The target is an ArsR family transcriptional regulator from Bacillota.

Target sequence: MEENFILEKKKFIENYNLARPIMTILGDEVRQEILLTLIETGGTGGIRVGEIQKRSHVSRSAVSHHLKILLNAGIINMRREGTKNYYYIDFDDSTVKPVILFWQQVEPMLKRCIKERESRG

Starting binder sequence: DSKLDKLLAGLQKAFSAAKKIIDILAGFDDDDDDDDDDDEELLEKLKEALENAEEFRESFKEFFDILKEQ

Structure prediction before any mutation:
Amino acid sequence: MEENFILEKKKFIENYNLARPIMTILGDEVRQEILLTLIETGGTGGIRVGEIQKRSHVSRSAVSHHLKILLNAGIINMRREGTKNYYYIDFDDSTVKPVILFWQQVEPMLKRCIKERESRG
Amino acid sequence: DSKLDKLLAGLQKAFSAAKKIIDILAGFDDDDDDDDDDDEELLEKLKEALENAEEFRESFKEFFDILKEQ
């Protein structure tokens, strides 16, 4: 069973490494506030940087920087009408699935580690 | 307001906990382990992480559910 445990740990660490980029992006307080602003005030049509900035404690340029990060991660999207850019939440399930899978495996992995440590005594 | 603050705090705690869990697992593979105090400390960290794991999982699930409803 030690080989099974080693393989279980390796798989868990692989799942963490797949989830870590998305968790890092979502763990930022400003980016969380932007996403919640999109939830509270945006519809399917999206919301402009200026409206996001009004509800934010950071500069317009900082908001634009964070929006670009969220865009590149595939968590939000942008549509253009003339010279106006509208941002909205839009992500494929595959973007966040690594985070979901990682956290689904945390309890089983921790229980297995506890069992292995207790059996060494 | 307070609901949103609680959700944000939960996500930050969950991400911090994820980093700690990986550090615990890295220490699990330490071959220079002939001290029983190290084993008990590691076991206590594992049990503490387990106690909080469901809450962290639910925090991410709730956040993604909210985002998906948009």

All structures and binding outcomes here are computational predictions, and none has been measured.

The starting binder serves as the template for the mutant Leu8Ile + Lys47Asp. Leu8, in the binder's first helix, rests against target Gln32 and Leu36, while Lys47, in the second, touches target Ile114 and forms a salt bridge with Glu118. Computed binding goes down sharply, and the model cannot place the mutant reliably. Aspartate would face Glu118 with a like charge, and isoleucine branches closer to the backbone than leucine, so either edit could be responsible.

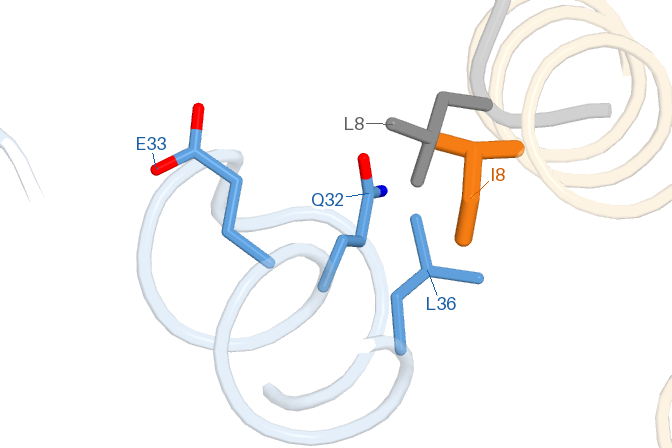
Leu8Ile beside target Gln32, Glu33 and Leu36, with the old side chain gray, the new one orange and target residues blue. Only one of the repeated predictions is pictured each time, with dashes for its possible hydrogen bonds; only those that persist from model to model count as bonds in the text.

In Phe28Lys + Phe64Leu, the binder gives up two aromatic rings. Phe28, in the loop between its helices, touches target Phe5, Cys113 and Arg117; Phe64, in the second helix, lies against Leu26, Val96, Val99 and Ile100. This is expected to be a weaker binder, and its position is uncertain. Lysine may be repelled by Arg117, and leucine may underfill the hydrophobic patch.

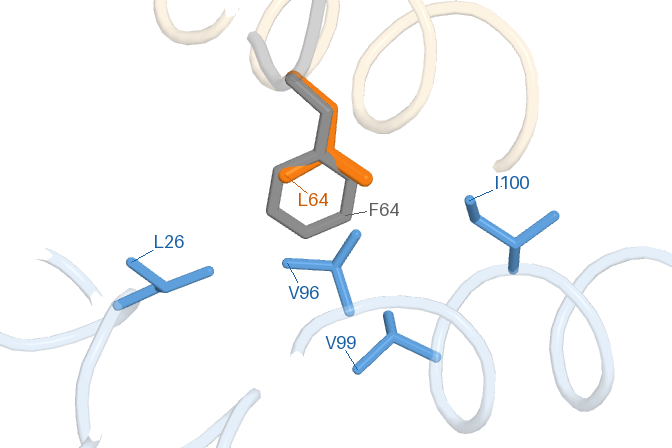
Phe64Leu among target Leu26, Val96, Val99 and Ile100.

Leu8Asn changes only the leucine that meets target Gln32 and Leu36. Computed binding goes down, with no dependable bound structure. A short polar amide is probably a poor substitute for the nonpolar surface that covers Leu36.

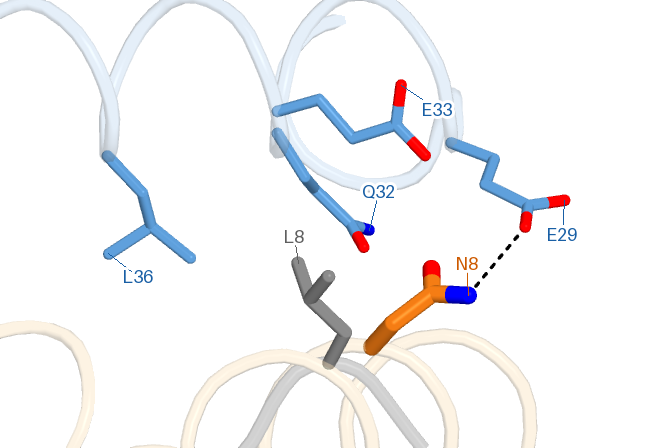
Leu8Asn near target Glu29, Gln32, Glu33 and Leu36.

Ile22Val trims a first-helix side chain that contacts target Phe12 and Tyr16. Computed binding hardly moves, and the template stays. Valine keeps Tyr16 but loses Phe12, while binder Leu25 gains target Cys113 and binder Phe28 gains Glu116. Small adjustments nearby may make up for the missing carbon.

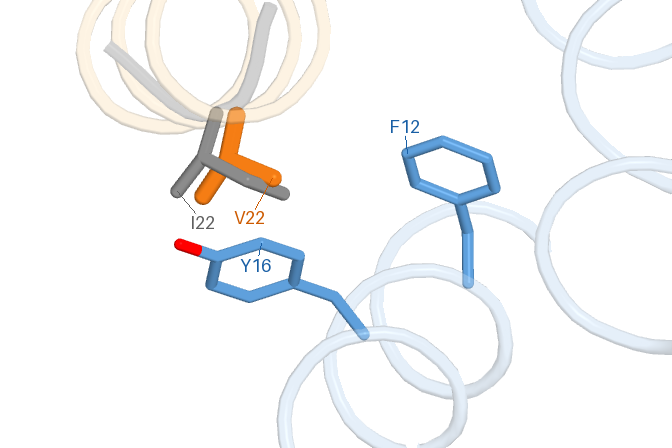
Ile22Val with target Phe12 and Tyr16.

Leu46Phe enlarges a second-helix residue that sits against target Cys113 and Ile114. The mutant is expected to be a much weaker binder, and no trustworthy placement emerges. Both side chains are hydrophobic, so shape is the likely issue: a rigid ring may not fit where leucine does.

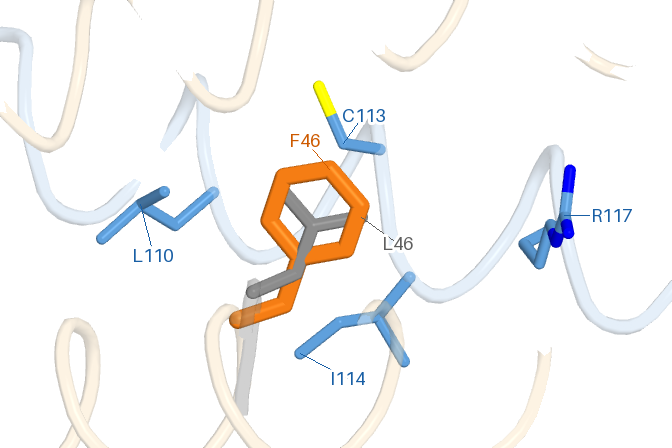
Leu46Phe beside target Leu110, Cys113, Ile114 and Arg117.

Leu42Arg + Arg57Ile alters two sites on the second helix. Leu42 touches target Arg117, and Arg57 lies along target Trp103 and Gln104 while pairing with Glu107. Computed binding goes down steeply, leaving the complex poorly defined. One edit brings two positive charges together and the other removes a salt bridge, but their effects cannot be separated.

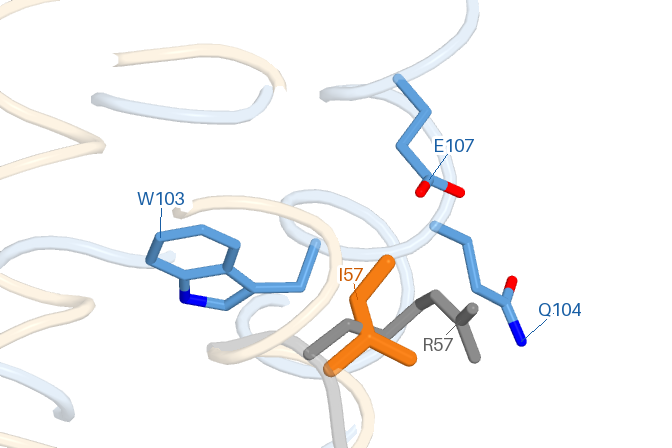
Arg57Ile, laid onto the earlier design's pose, with target Trp103, Gln104 and Glu107.

Lys68Met replaces a lysine near the end of the second helix that touches target Phe91, hydrogen bonds to its backbone and forms a salt bridge with Asp93. A much weaker binder is expected, and the model finds no convincing arrangement. Methionine offers similar length but no charged amino group, which suggests that the polar interactions matter here.

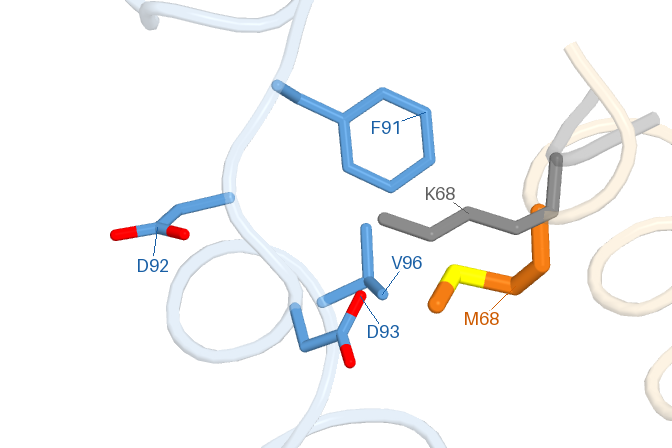
Lys68Met near target Phe91, Asp92, Asp93 and Val96.

Gln12Arg + Lys19Phe changes two marginal positions on the first helix. Gln12 only grazes target Gly27, Glu29 and Gln32, and Lys19 only grazes Tyr16. Computed binding goes up, and this mutant becomes the template. Arg12 leans against target Gln32 and hydrogen bonds to it, whereas Phe19 remains at the fringe of Tyr16. Arginine's reach is a plausible explanation, though the gain belongs to the pair.

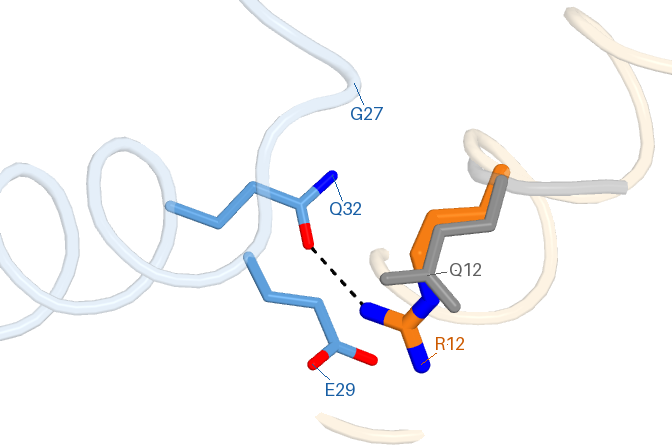
Gln12Arg with target Gly27, Glu29 and Gln32.

Arg12Gln + Arg57Met removes the arginine bonded to target Gln32 and the one that spans Trp103, Gln104 and Glu107. Computed binding goes down a long way. Gln12 touches target Glu29 without the hydrogen bond, and Met57 keeps Trp103 and Gln104 without the salt bridge. Binder Lys68 also loses its bond to the target backbone. As with Lys68Met, a nonpolar side chain may be unable to stand in for a charged one, although position 12 could share the blame.

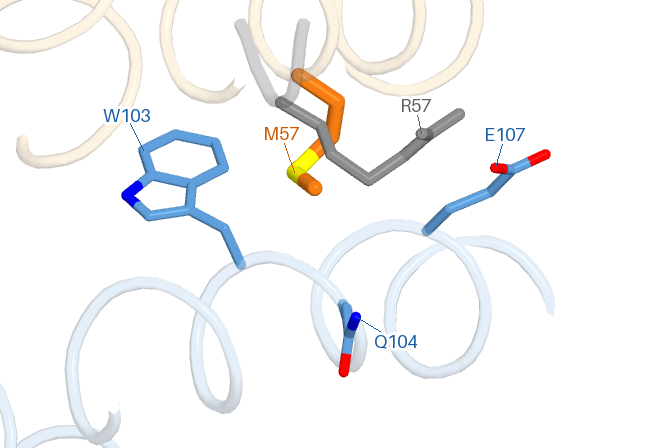
Arg57Met beside target Trp103, Gln104 and Glu107.

In Leu4Met + Ala53Gly, the first-helix leucine being replaced touches target Leu36, and the second-helix alanine touches Glu107. The mutant is expected to be a far weaker binder, with no reliable docked position. Glycine removes a contacting methyl group and tends to destabilize helices; the more flexible methionine might also cover Leu36 less well.

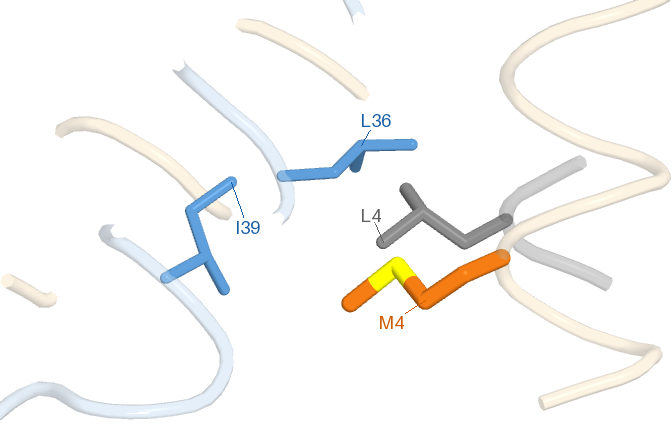
Leu4Met with target Leu36 and Ile39.

Leu25Val shortens a residue late in the first helix that contacts target Phe12. Computed binding goes up, making this the new template. Val25 keeps Phe12 and adds target Lys9 and Met109. Binder Ile21 trades target Leu110 for Trp103, and binder Ile22 gains Phe102. The smaller side chain seems to let the helix settle more snugly against the target.

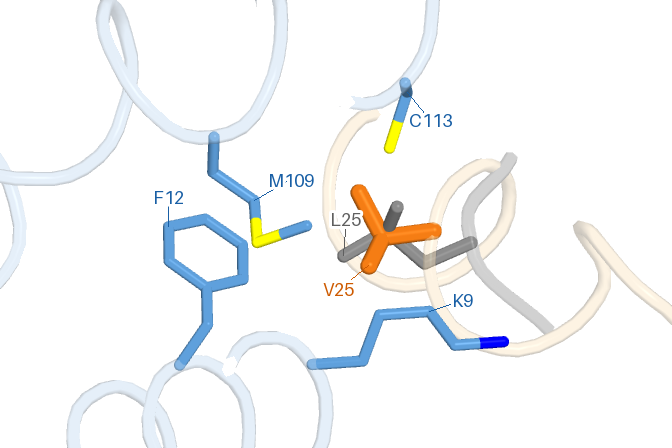
Leu25Val among target Lys9, Phe12, Met109 and Cys113.

Arg12Lys + Leu42Gln replaces the arginine bonded to target Gln32 and a leucine that now just brushes target Arg117. Computed binding is essentially unchanged, so neither edit is kept. Lys12 forms a salt bridge with target Glu29, and Gln42 rests against Arg117. Position 12 can apparently use either partner, provided its side chain is long and positive.

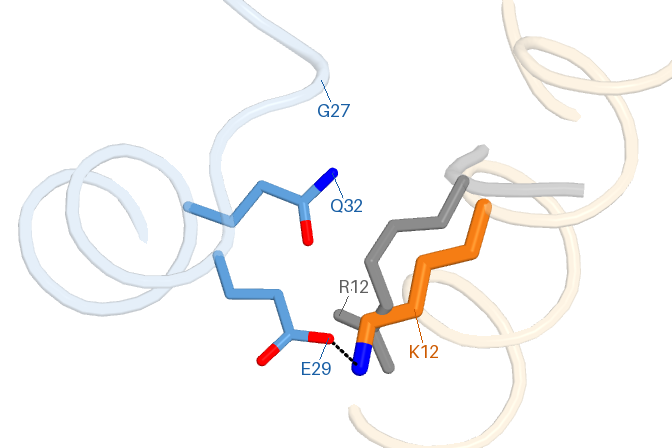
Arg12Lys with target Gly27, Glu29 and Gln32.

Phe15Val + Leu50Tyr shrinks one side chain and enlarges another. Phe15, on the first helix, touches target Met23 and Thr24; Leu50, on the second, touches Glu107, Leu110 and Lys111. The mutant is expected to be a stronger binder and takes over as the template. Val15 retains only Met23, while Tyr50 keeps leucine's partners and also reaches Ile114. Binder Arg12 gains target Gly27, and binder Ile21 regains Leu110. Tyrosine may suit this mixed polar and nonpolar surface, and valine may allow a closer approach, but neither edit is tested alone.

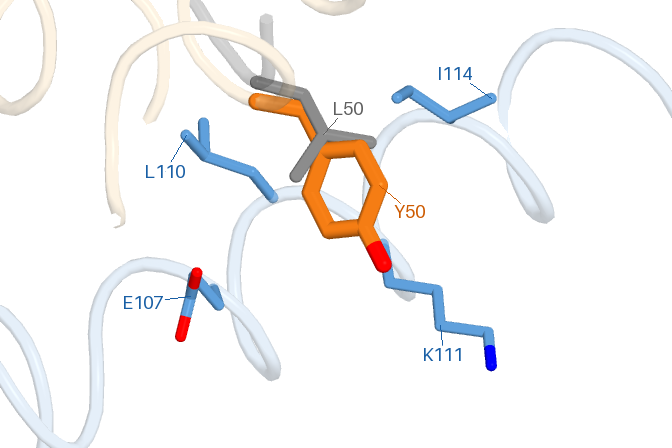
Leu50Tyr against target Glu107, Leu110, Lys111 and Ile114.

Asp1Asn + Ala53Arg changes the binder's N-terminal residue, which skims target Glu40, and the alanine against Glu107. Computed binding goes down markedly. Asn1 stays peripheral, while Arg53 forms a salt bridge with Glu107 and binder Tyr50 hydrogen bonds to the same glutamate. However, binder Ala14 loses target Trp103, Ile21 loses Leu110, and Phe28 loses a backbone hydrogen bond with Arg117. The bulky arginine may buy its salt bridge at the cost of the wider fit.

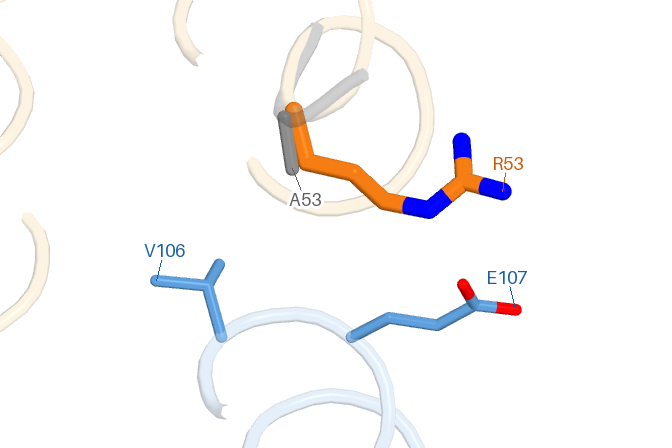
Ala53Arg beside target Val106 and Glu107.

Phe19Asp + Phe56Asn makes two binder positions polar: Phe19 is at the edge of target Tyr16, and Phe56 lies against Trp103. Computed binding stays about level, and the template is retained. Asp19 hydrogen bonds to Tyr16 and Asn56 still touches Trp103, though binder Ala14 and Ile66 lose target Trp103 and Ile39, respectively. Either these rings contribute little or the gains and losses cancel.

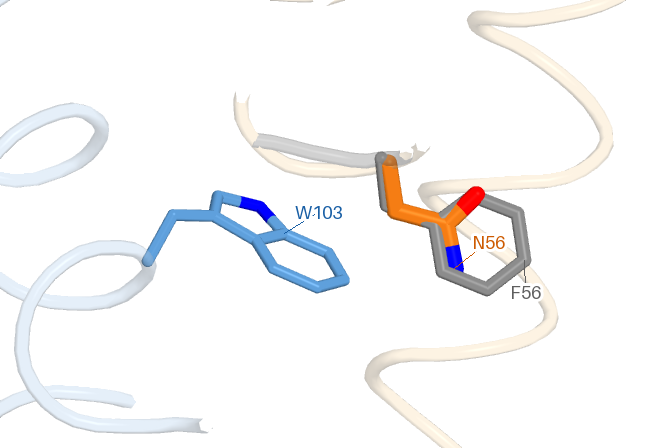
Phe56Asn with target Trp103.

Leu8Met + Ala49Leu keeps both sites hydrophobic. Leu8 contacts target Gln32 and Leu36, with a backbone hydrogen bond to Gln32, and second-helix Ala49 touches target Leu110. The mutant is expected to bind about as well as the template and is not adopted. Met8 preserves all of leucine's interactions, but Leu49 makes only glancing contact with Leu110, so its extra bulk appears to go unused.

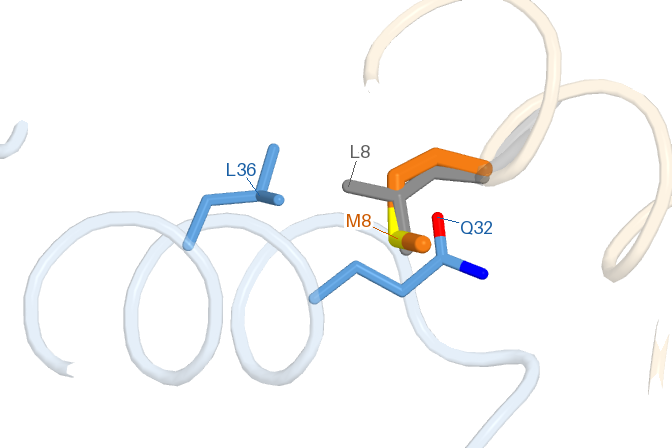
Leu8Met beside target Gln32 and Leu36.

Ala53Asn is a lone edit to the alanine that meets target Glu107. Computed binding goes down. Asn53 touches target Val106 instead, and despite some new contacts elsewhere, binder Ala14, Ile21 and Phe28 lose the same interactions as in the Arg53 mutant. The recurrence suggests that a side chain larger than alanine here shifts the whole binder.

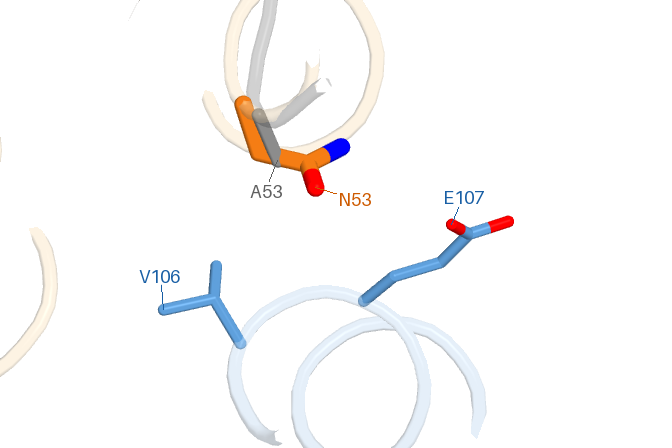
Ala53Asn beside target Val106 and Glu107.

Leu8Met + Phe19Asp combines two edits already seen with other partners, replacing the leucine against target Gln32 and Leu36 and the ring near Tyr16. This is expected to be a weaker binder. Met8 keeps its contacts, and Asp19 hydrogen bonds to target Tyr16 and pairs with Arg20. Binder Ile21 moves from target Leu110 to Val106, and Phe28 again loses its backbone bond. The local contacts do not explain the decline, and edits tolerated in one combination need not be tolerated in another.

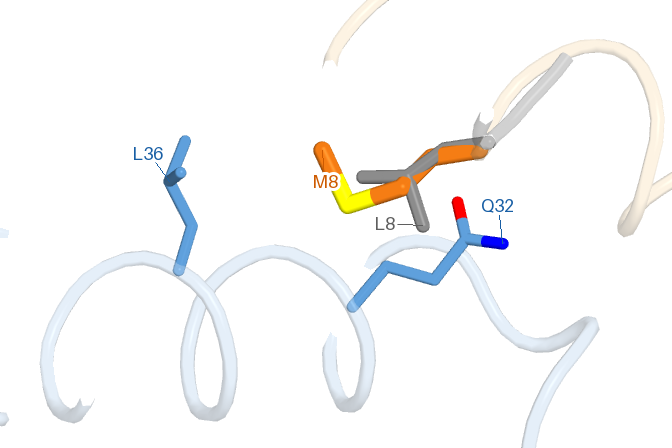
Leu8Met with target Gln32 and Leu36.

Val15Tyr + Leu43Arg replaces the valine against target Met23 and a second-helix leucine that touches target Ile114, Arg117 and Glu118. Computed binding goes down substantially. Tyr15 leaves Met23 for Arg20 and Thr24, and Arg43 exchanges its packing for a salt bridge with Glu118. Binder Leu46 also loses target Cys113, and Ala14 loses Trp103. Lost hydrophobic contact probably outweighs the new charge pair, though either edit could drive the result.

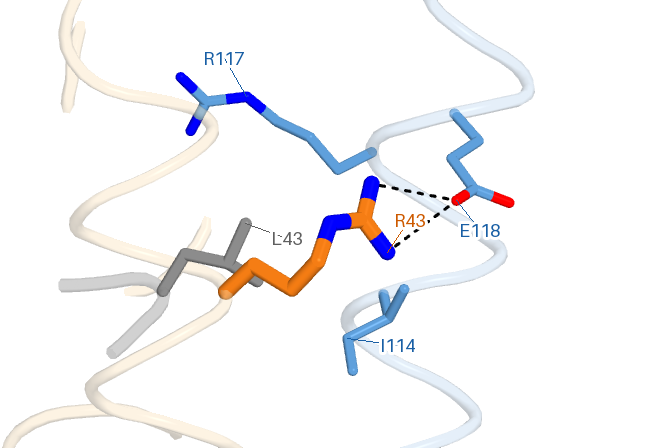
Leu43Arg near target Ile114, Arg117 and Glu118.

The best design overall carries Gln12Arg + Phe15Val + Lys19Phe + Leu25Val + Leu50Tyr. It has a confidently modelled interface and is expected to be a much stronger binder than the starting sequence.

Final binder sequence: DSKLDKLLAGLRKAVSAAFKIIDIVAGFDDDDDDDDDDDEELLEKLKEAYENAEEFRESFKEFFDILKEQ

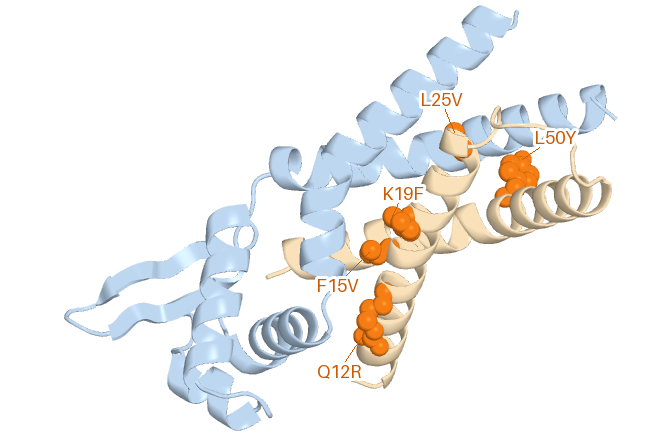
The whole final complex, with the target pale blue, the binder pale orange and side chains that differ from the start as orange spheres.

For this target, the predictions favor two helices with closely fitted hydrophobic side chains. On the binder's first helix, that means leucine at 4 and 8 against target Leu36, Ile21 and Ile22 against Phe12, and compact valines at 15, by Met23, and at 25, by Phe12 and Met109. In the loop, Phe28 sits between target Phe5 and Arg117. On the second helix, Leu43, Leu46 and Tyr50 cover the surface around target Ile114, alanine fits at 53, and Phe64 occupies the patch around Val96 and Ile100. Binder Phe60 and Leu67 also make hydrophobic contacts but remain untested.

The predictions also favor long positive side chains at particular sites: arginine or lysine at binder position 12 near target Gln32 and Glu29, Lys47 at Glu118, Arg57 at Glu107 and Lys68 at Asp93. Of these, only Lys68 is tested alone. They disfavor asparagine at 8, an aromatic ring at 46, a residue larger or smaller than alanine at 53, and removal of those positive charges. In these models, a new salt bridge or hydrogen bond is no assurance of improvement when the surrounding packing is disturbed.